# Fitting an antibody to a charged face of an OTU domain

Charged protein surfaces pose an awkward problem: their side chains are already comfortable in water, and a binder must replace whatever solvation it takes away. This site, on an OTU domain-containing protein from Endopterygota, mixes arginines, lysines and acids with a few nonpolar side chains.

The target sequence: MKREVLKIQGLLVPHHVVPIKGDGSCLFRALSFLIFNSQKQAPLVRRQIVQLVASDWHSFGILSHDANGDNYRSSADYLEEMSQPYCYGGYCELKAAARIYNYRFEVFRSGELYADAGNHGRAVRRLRFTRDLSCGHFDAYVPA

The starting antibody Fv: VH: QVQLVQSGAELKKPGSSVKVSCKASGYDFDLDDINWVKQAPGQGLEWIGRIFPASGNTHYNQDFKDKATLTVDKSTNTAYMELSSLRSEDTAVYYCARFDITGDADWGQGTLVTVSS VL: DIQMTQSPSTLSASVGDRVTITCKASENVYDFLSWYQQKPGKAPKLLIYGADILKTGVPSRFSGSGSGTDFTLTISSLQPDDFATYYCGQTYSKALTFGQGTKVEVK

Structure prediction before any mutation:
């Protein structure tokens, strides 16, 4: 099993990499693993996130990004496009996940904290972010 | 439980139009695409297009973009497909189908459209 | 569009046989692959979605496998109710596409 070291509050902490299928759903697959211990609930996770974002558009709309990097024009356009399995999720969807599932999500890039969502004091779940060609990829971390 | 109930069979003359309805129940109509599928006699399944009820946005198979028009009425949870300039090769059973985000699917019972002179 | 190719086109089988139908996608559809059963005069009925997830109420003799471009539907022991036409279909892209169908008929 692949091991990587994460810098957490100044300490180097070993973690195992849990490989996630590399598709447009990779964030939701990683979240599904971290929440349900299975990638199979990725479509359910996507549905719950997308519904929350659309229902609280005032809070989330400015965080949303379409394929061109622009905010979605409306919650209806967001709901339509982000419900598709090929659409990549990002920070907007991570923030929504933290609110729905009451976790703190920490995203690491090259062993360093890159982004986070959720309140301190909640159980922590950690994601691995790699930037490949045009789109990033998410894997999951578990403590070693 | 999800149900899709389509309008009844239609017998049409060449050159006319037809509007097929698909009334949905048992789920939040705004949240899932309604897809339309053609099955000509003895043939397989051919995707016509889809409509997302919350936005009203449509996406069509290129072969049907000048043939079919998809609309919804959110107040009655009903999707519609209108076929224009009917020809004999439009004779088929037409299905509406709801596909949810997981890939689960529910199909209407089908509507036979017969085009004859 | 993503082309779906099924084989065989027709399959003759007896009750109790193990039946295998294959479906190949022209592009990677990951696990967004569904299997449908259709009997004459009836709407298609979803059997399997997500490549291997059995829809509630579908008998356990049906199973699906595969990912990426190559997928298989298996009926472990064919029953009289299983003589029908089977379609695969991908749900990954905006444009749904279906295989041409496999007719399973009495030997």
């Amino acid at each position: 099993m692949k091991r990587e070291v994460l810098k957490i509050q100044g300490l180097l902490v070993p973690h195992h990499v849990v490989p996630i299928k590399g598709d447009g759903s990779c964030l939701f697959r990683a979240l599904s693993f971290l929440i349900f211990n299975s990638q199979k609930q990725a479509p359910l996770v996507r549905r719950q996130i997308v519904q929350l974002v659309a229902s609280d558009w005032h809070s989330f709309g400015i965080l949303s990004h379409d394929a061109n990097g622009d905010n979605y024009r409306s919650s209806a356009d967001y709901l339509e496009e982000m419900s598709q399995p090929y659409c990549y999720g990002g920070y907007c969807e991570l923030k929504a996940a933290a609110r729905i599932y009451n976790y703190r999500f920490e995203v690491f890039r090259s062993g360093e904290l890159y982004a986070d969502a959720g309140n301190h004091g909640r159980a922590v779940r950690r994601l691995r972010f790699t930037r490949d060609l045009s789109c990033g990829h998410f894997d999951a971390y578990v403590p070693a | 439980q999800v149900q899709l109930v389509q309008s009844g069979a239609e017998l049409k003359k060449p050159g006319s139009s037809v509007k097929v309805s698909c009334k949905a129940s048992g789920y939040d109509f705004d949240l899932d695409d309604i897809n339309w599928v053609k099955q000509a006699p003895g043939q397989g399944l051919e995707w016509i297009g889809r409509i997302f009820p919350a936005s009203g946005n449509t996406h069509y198979n290129q072969d049907f973009k000048d043939k079919a028009t998809l609309t919804v009425d959110k107040s009655t949870n009903t999707a519609y497909m209108e076929l224009s300039s009917l020809r004999s090769e439009d004779t088929a059973v037409y299905y509406c189908a709801r596909f949810d985000i997981t890939g689960d699917a529910d199909w209407g019972q089908g509507t036979l459209v017969t085009v004859s002179s | 569009d993503i082309q779906m190719t099924q084989s065989p086109s027709t399959l003759s089988a007896s009750v109790g046989d193990r039946v295998t139908i294959t479906c190949k996608a022209s592009e990677n559809v990951y696990d967004f692959l569904s299997w449908y059963q259709q009997k004459p005069g009836k709407a298609p009925k979803l059997l399997i979605y997500g490549a291997d997830i059995l829809k509630t109420g579908v008998p356990s003799r049906f199973s699906g496998s595969g990912s990426g471009t190559d997928f298989t539907l298996t009926i472990s022991s064919l029953q009289p109710d299983d003589f029908a036409t089977y379609y695969c279909g991908q749900t990954y892209s905006k444009a749904l596409t279906f295989g041409q169908g496999t007719k399973v008929e009495v030997k």

Antibody residues are marked HC (heavy chain) or LC (light chain) and numbered sequentially along each chain; unmarked residues belong to the target. All structures and effects here are computational predictions, judged at the interface rather than measured.

## The light-chain loops and their heavy-chain neighbours

What happens with HC Ile101 to Glu, LC Phe32 to Tyr and LC Thr91 to Arg? The isoleucine lies against Arg46, Arg47 and Ser83, the phenylalanine rests on Pro85, and the threonine only grazes that proline. Predicted binding is essentially unchanged, so the start remains the running best. HC Glu101 pairs with Arg47, and LC Tyr32 hydrogen-bonds to Asp23, Ser25 and Arg29. Losses elsewhere, including a salt bridge to Lys40, may offset these gains.

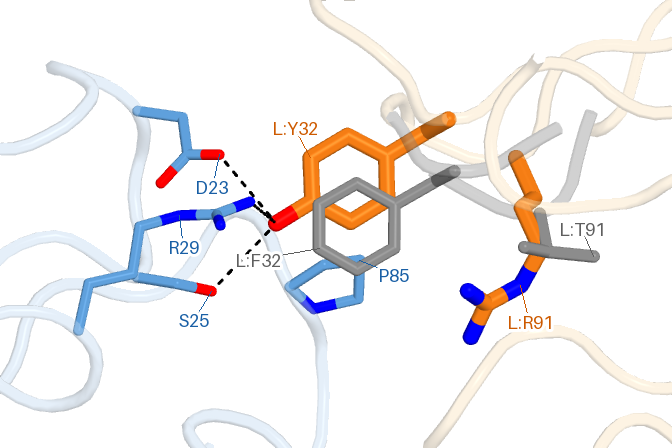
LC Phe32 to Tyr and LC Thr91 to Arg near Asp23, Ser25, Arg29 and Pro85, with old side chains gray, new ones orange and target residues blue. Dashes in these pictures mark polar contacts in a single prediction; some don't hold up in repeat predictions, and the text doesn't count them.

How about LC Tyr30 to Arg, LC Asp31 to Gly and LC Lys94 to Phe? The tyrosine touches Asp23, the aspartate pairs with Lys21 and Arg29, and the lysine pairs with Glu81 while leaning on Tyr86. This mutant is predicted to bind far more weakly, with no reliable docking arrangement. Removing charge partners from two loops is a plausible cause, though no one swap can be blamed.

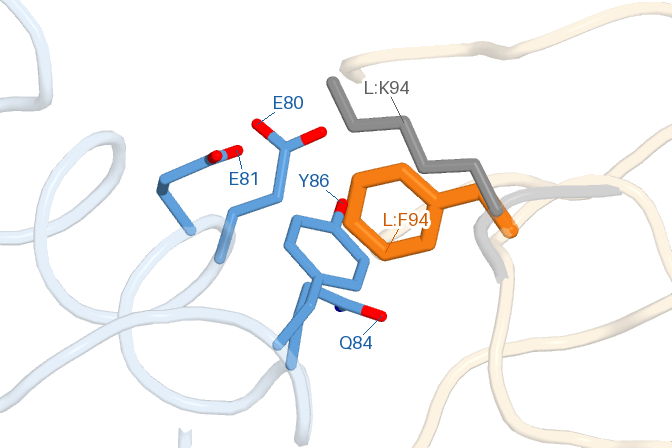
LC Lys94 to Phe, overlaid on the earlier pose, near Glu80, Glu81 and Tyr86.

What of HC Arg50 to Tyr, HC Ser55 to Phe and LC Thr91 to Pro? The arginine hydrogen-bonds to Gln84, the serine touches Ala76 and hydrogen-bonds to Glu80, and the threonine brushes Pro85. Predicted binding is sharply reduced, and the complex cannot be placed with confidence. Lost hydrogen bonds, added bulk or a proline-constrained loop could each contribute.

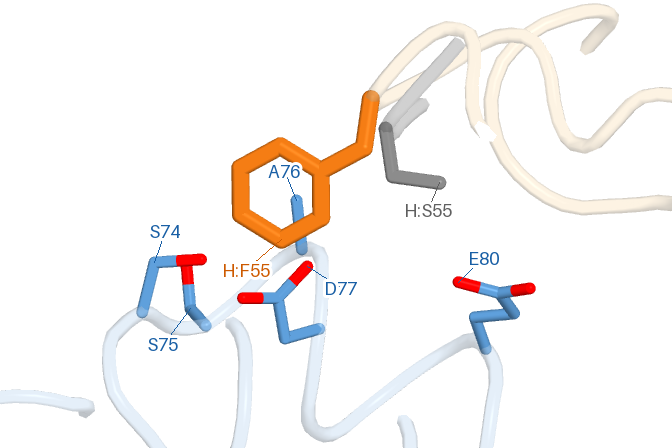
HC Ser55 to Phe, overlaid on the earlier pose, near Ala76, Asp77 and Glu80.

What does LC Tyr92 to Glu do alone? The ring sits against Pro85 and Tyr86. The mutant is predicted to bind much more weakly, and its pose is uncertain. Those two target rings probably need a broad, largely nonpolar partner, which a carboxylate cannot supply.

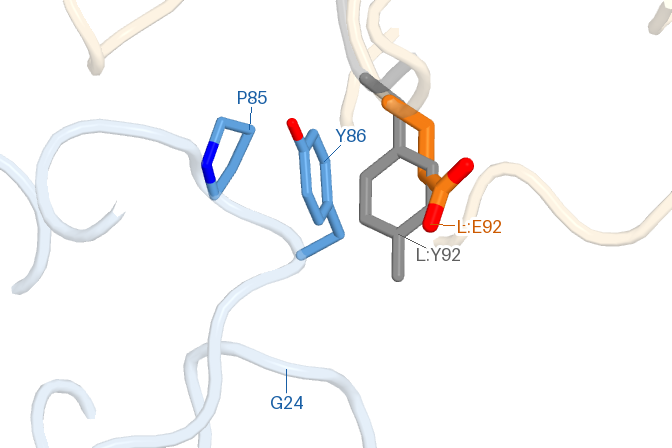
LC Tyr92 to Glu beside Gly24, Pro85 and Tyr86.

## The basic patches

How does HC Ile101 to Asp fare, given that the isoleucine contacts Arg46, Arg47 and Ser83? Predicted binding falls steeply, leaving no trustworthy pose. Nearby arginines evidently do not guarantee a home for an acid. Glutamate was tolerated here alongside other swaps, so aspartate may be too short to preserve packing while reaching a positive charge.

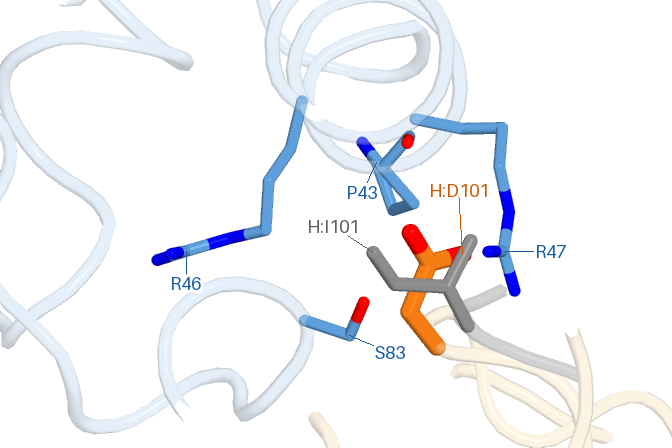
HC Ile101 to Asp, overlaid on the earlier pose, near Pro43, Arg46, Arg47 and Ser83.

And LC Asp31 to Glu, which lengthens the acid paired with Lys21 and Arg29? This mutant is predicted to bind more tightly and becomes the running best. The glutamate holds a salt bridge only to Arg29 in this model, while LC Lys94 gains contact with Gln84. The extra methylene may allow better pairing geometry, although the contacts alone do not explain the gain.

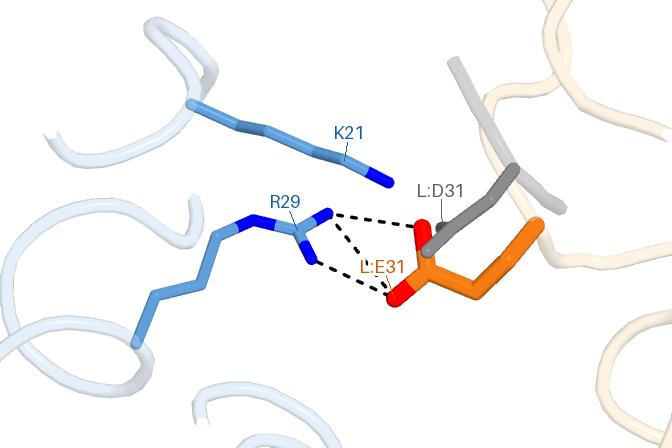
LC Asp31 to Glu beside Lys21 and Arg29.

What follows from LC Glu31 to Val, at the position now paired with Arg29? Predicted binding is greatly reduced, and no dependable pose emerges. Valine cannot balance the nearby positive charges. Since the glycine-containing mutant also fared badly, an acid seems important here.

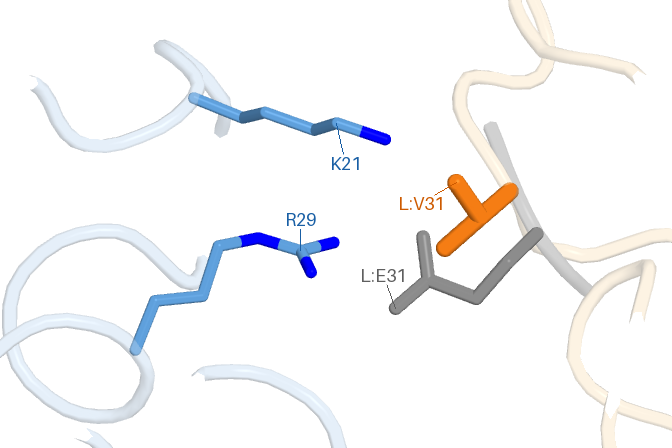
LC Glu31 to Val beside Lys21 and Arg29.

What about HC Ile101 to Tyr, again replacing the side chain against Arg46, Arg47 and Ser83? Predicted binding stays about level, and the swap is not kept. The ring settles against Ser83 and Gln84, while the backbone of HC Asp100 hydrogen-bonds to Arg47. The loop appears to trade one set of contacts for a comparable one.

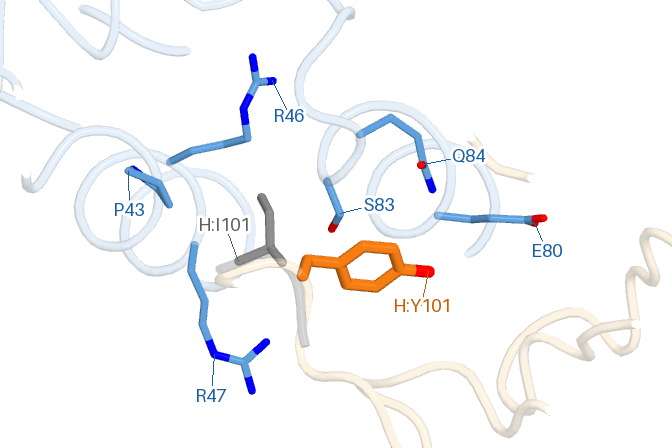
HC Ile101 to Tyr among Arg46, Arg47, Ser83 and Gln84.

## The helical face

What comes of HC Leu31 to Tyr, where the leucine touches Gln51 and Leu79? Predicted binding is improved, and the tyrosine joins LC Glu31 in the running best. Its partners are the same as before. A broad ring with a polar tip may simply cover this half-polar, half-greasy spot better.

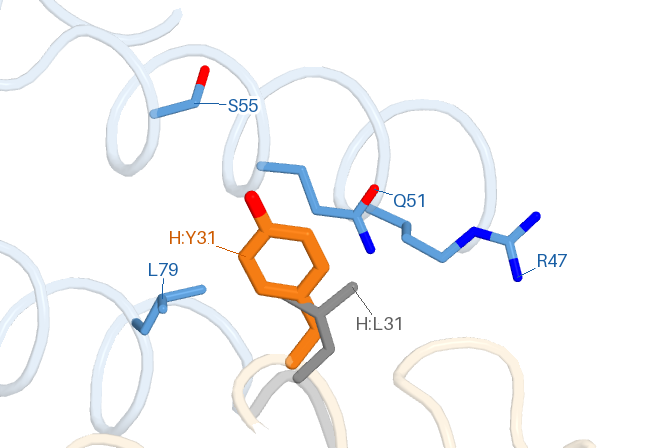
HC Leu31 to Tyr near Arg47, Gln51 and Leu79.

How do HC Ala54 to Gly, HC Ser55 to Thr and LC Phe32 to Tyr work together? The alanine and serine touch Ala76, the serine also hydrogen-bonds to Glu80, and the phenylalanine lies on Pro85. The mutant is predicted to bind more weakly. HC Thr55 keeps the hydrogen bond and LC Tyr32 reaches Pro43, but HC Gly54 scarcely meets Ala76. That lost packing is one suspect; the loss of LC Lys94's salt bridge to Glu81 is another.

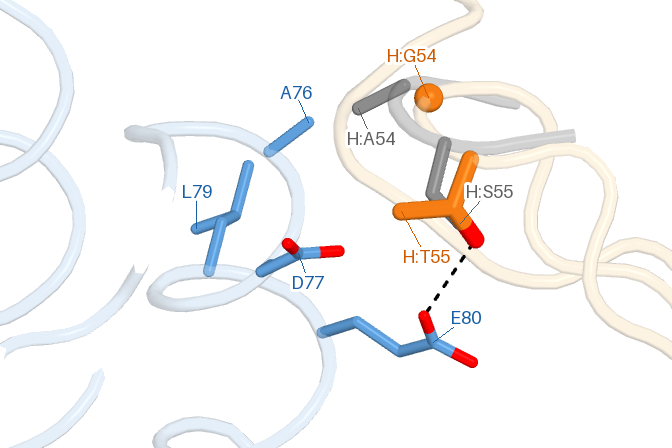
HC Ser55 to Thr and HC Ala54 to Gly beside Ala76, Leu79 and Glu80.

What if HC Ala54 to Gly comes with HC Ile101 to Tyr and LC Ile53 to Thr? The alanine contacts Ala76, HC Ile101 contacts Arg46, Arg47, Val50 and Ser83, and LC Ile53 has no lasting partner. Predicted binding is heavily reduced. The glycine again only skims Ala76, the tyrosine meets Pro43, Arg47 and Ser83, and the threonine just brushes Lys40. These modest shifts do not explain so large a drop.

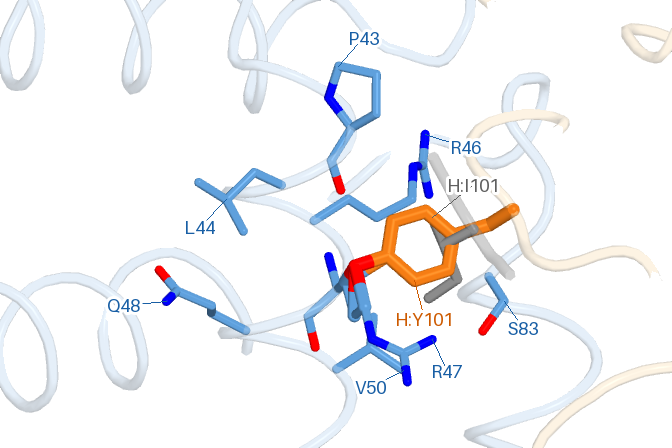
HC Ile101 to Tyr among Pro43, Arg46, Arg47, Val50 and Ser83.

What does HC Ser55 to Phe do by itself, replacing the contact with Ala76 and the hydrogen bond to Glu80? The mutant is predicted to bind far more weakly and finds no convincing pose. The ring cannot donate that bond and probably crowds the helix. This swap alone could account for the earlier result with three swaps that included it.

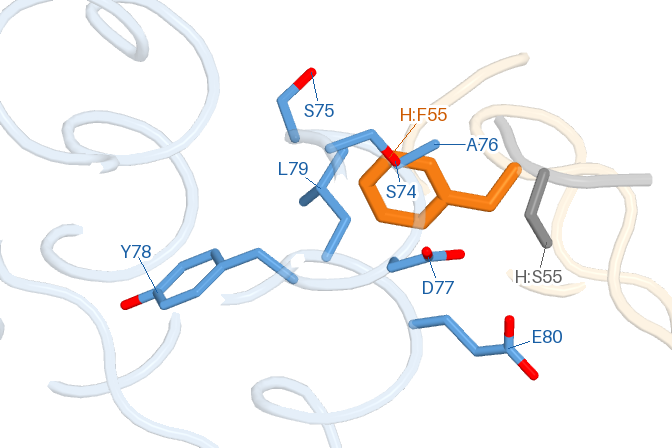
HC Ser55 to Phe, overlaid on the earlier pose, near Ala76, Asp77, Leu79 and Glu80.

## Across both chains

What about HC Asp32 to Tyr, HC Asp104 to Leu and LC Ile53 to Thr? None of these residues holds a persistent target contact in the running best. Predicted binding improves, and all three swaps are carried forward. HC Tyr32 lies against Arg47, LC Thr53 meets Lys40, and HC Leu104 stays clear of the target. Salt bridges to Arg47 and Lys40 disappear, so new packing may outweigh them, but the credit cannot be divided among the swaps.

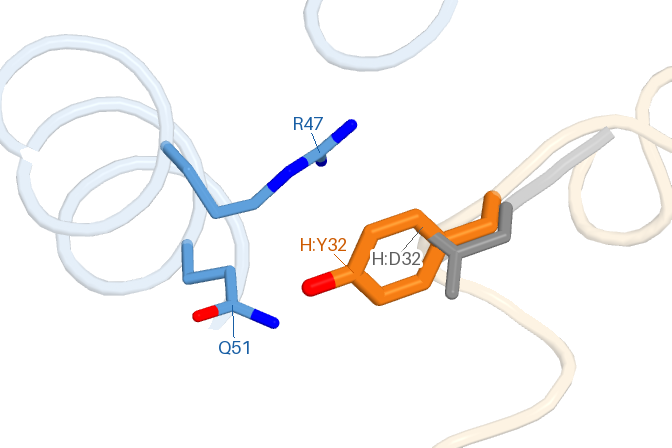
HC Asp32 to Tyr beside Arg47 and Gln51.

How does HC Ala54 to Gly behave in isolation, where the alanine rests on Ala76? Predicted binding is reduced. The glycine hardly reaches Ala76, and HC His59 loses its hydrogen bond to Glu80. The methyl group likely fills a small gap or steadies the loop, consistent with both earlier mutants carrying this glycine.

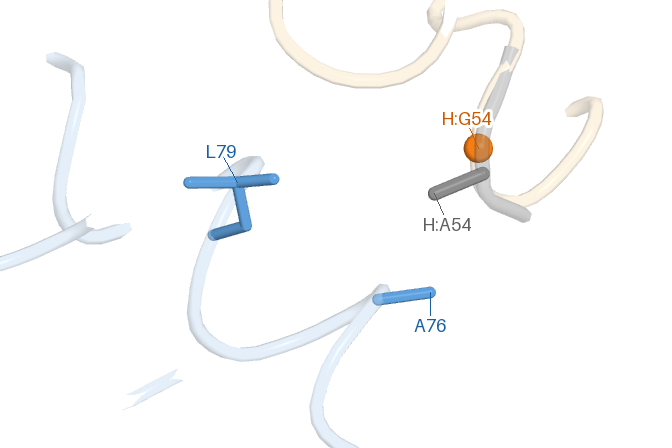
HC Ala54 to Gly beside Ala76 and Leu79.

What happens with HC Ala54 to Ser, LC Phe32 to Met and LC Lys94 to Gly? The alanine touches Ala76, and the phenylalanine spans Asp23, Ser25, Pro85 and Tyr86. The lysine pairs with Glu80 and Glu81 and also contacts Gln84 and Tyr86. This mutant is predicted to bind much more weakly, without a credible pose. Giving up a ring and a well-connected charge together may be too costly, though the individual effects are unresolved.

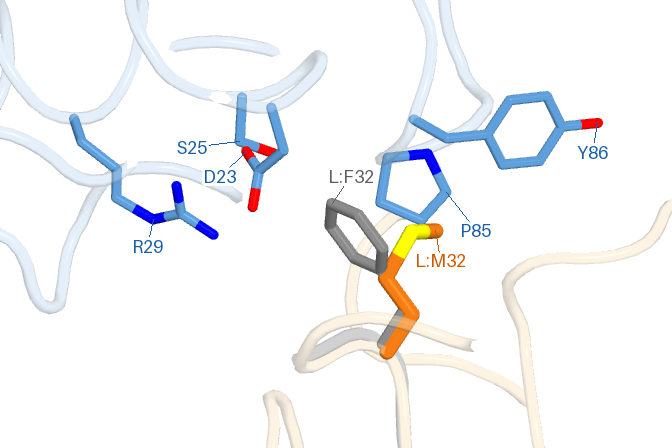
LC Phe32 to Met, overlaid on the earlier pose, near Asp23, Ser25, Pro85 and Tyr86.

And HC Asp33 to Phe, HC Ser55 to Thr and HC Ile101 to Tyr? The aspartate has no stable contact, the serine now only grazes Ala76 and Glu80, and the isoleucine touches Pro43, Arg46, Arg47, Ser83 and Pro85. The mutant is predicted to bind more tightly and becomes the running best. HC Phe33 lies against Glu80, HC Thr55 touches Ala76 and hydrogen-bonds to Glu80, and HC Tyr101 covers Arg46, Arg47 and Ser83. Replacing an acid near Glu80 may relieve repulsion, but that swap is never tested alone.

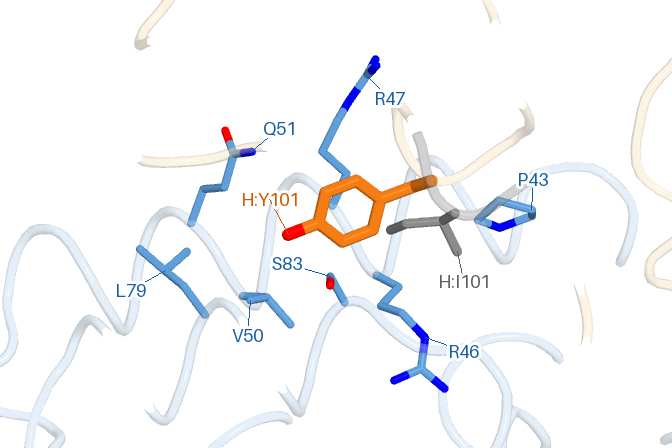
HC Ile101 to Tyr among Pro43, Arg46, Arg47 and Ser83.

## What the target asks for

That mutant is the best overall and is predicted to bind far more tightly than the start. It carries HC Tyr31, Tyr32, Phe33, Thr55, Tyr101 and Leu104, with LC Glu31 and Thr53.

Its sequence: VH: QVQLVQSGAELKKPGSSVKVSCKASGYDFDYYFINWVKQAPGQGLEWIGRIFPATGNTHYNQDFKDKATLTVDKSTNTAYMELSSLRSEDTAVYYCARFDYTGLADWGQGTLVTVSS VL: DIQMTQSPSTLSASVGDRVTITCKASENVYEFLSWYQQKPGKAPKLLIYGADTLKTGVPSRFSGSGSGTDFTLTISSLQPDDFATYYCGQTYSKALTFGQGTKVEVK

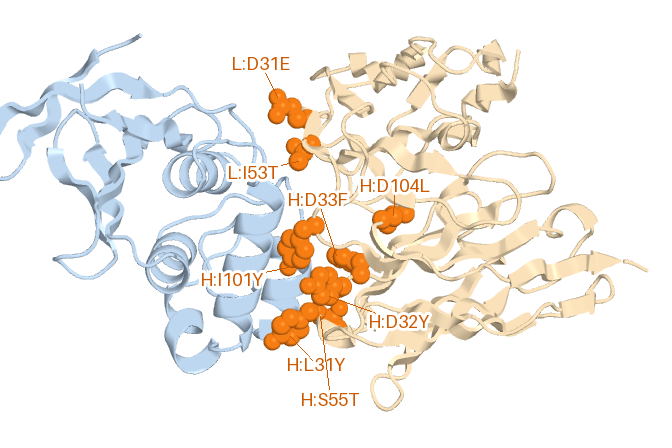
The whole final complex, with the target pale blue, the binder pale orange and side chains that differ from the start as orange spheres.

The predictions favor an acid at LC 31, preferably glutamate, facing Lys21 and Arg29. They favor rings at LC 92 against Tyr86 and at HC 31 across Gln51 and Leu79. Near Ala76 and Glu80, they favor small side chains: alanine at HC 54, and serine or threonine at HC 55. HC 101 accommodates isoleucine or tyrosine against Arg46 and Arg47.

Rings at HC 32, HC 33 and LC 32, and lysine at LC 94, also look useful, though that evidence comes only from combined swaps. The predictions argue against valine at LC 31, glutamate at LC 92, aspartate at HC 101, glycine at HC 54 and phenylalanine at HC 55. Even on this charged face, close packing appears to matter alongside well-placed ion pairs.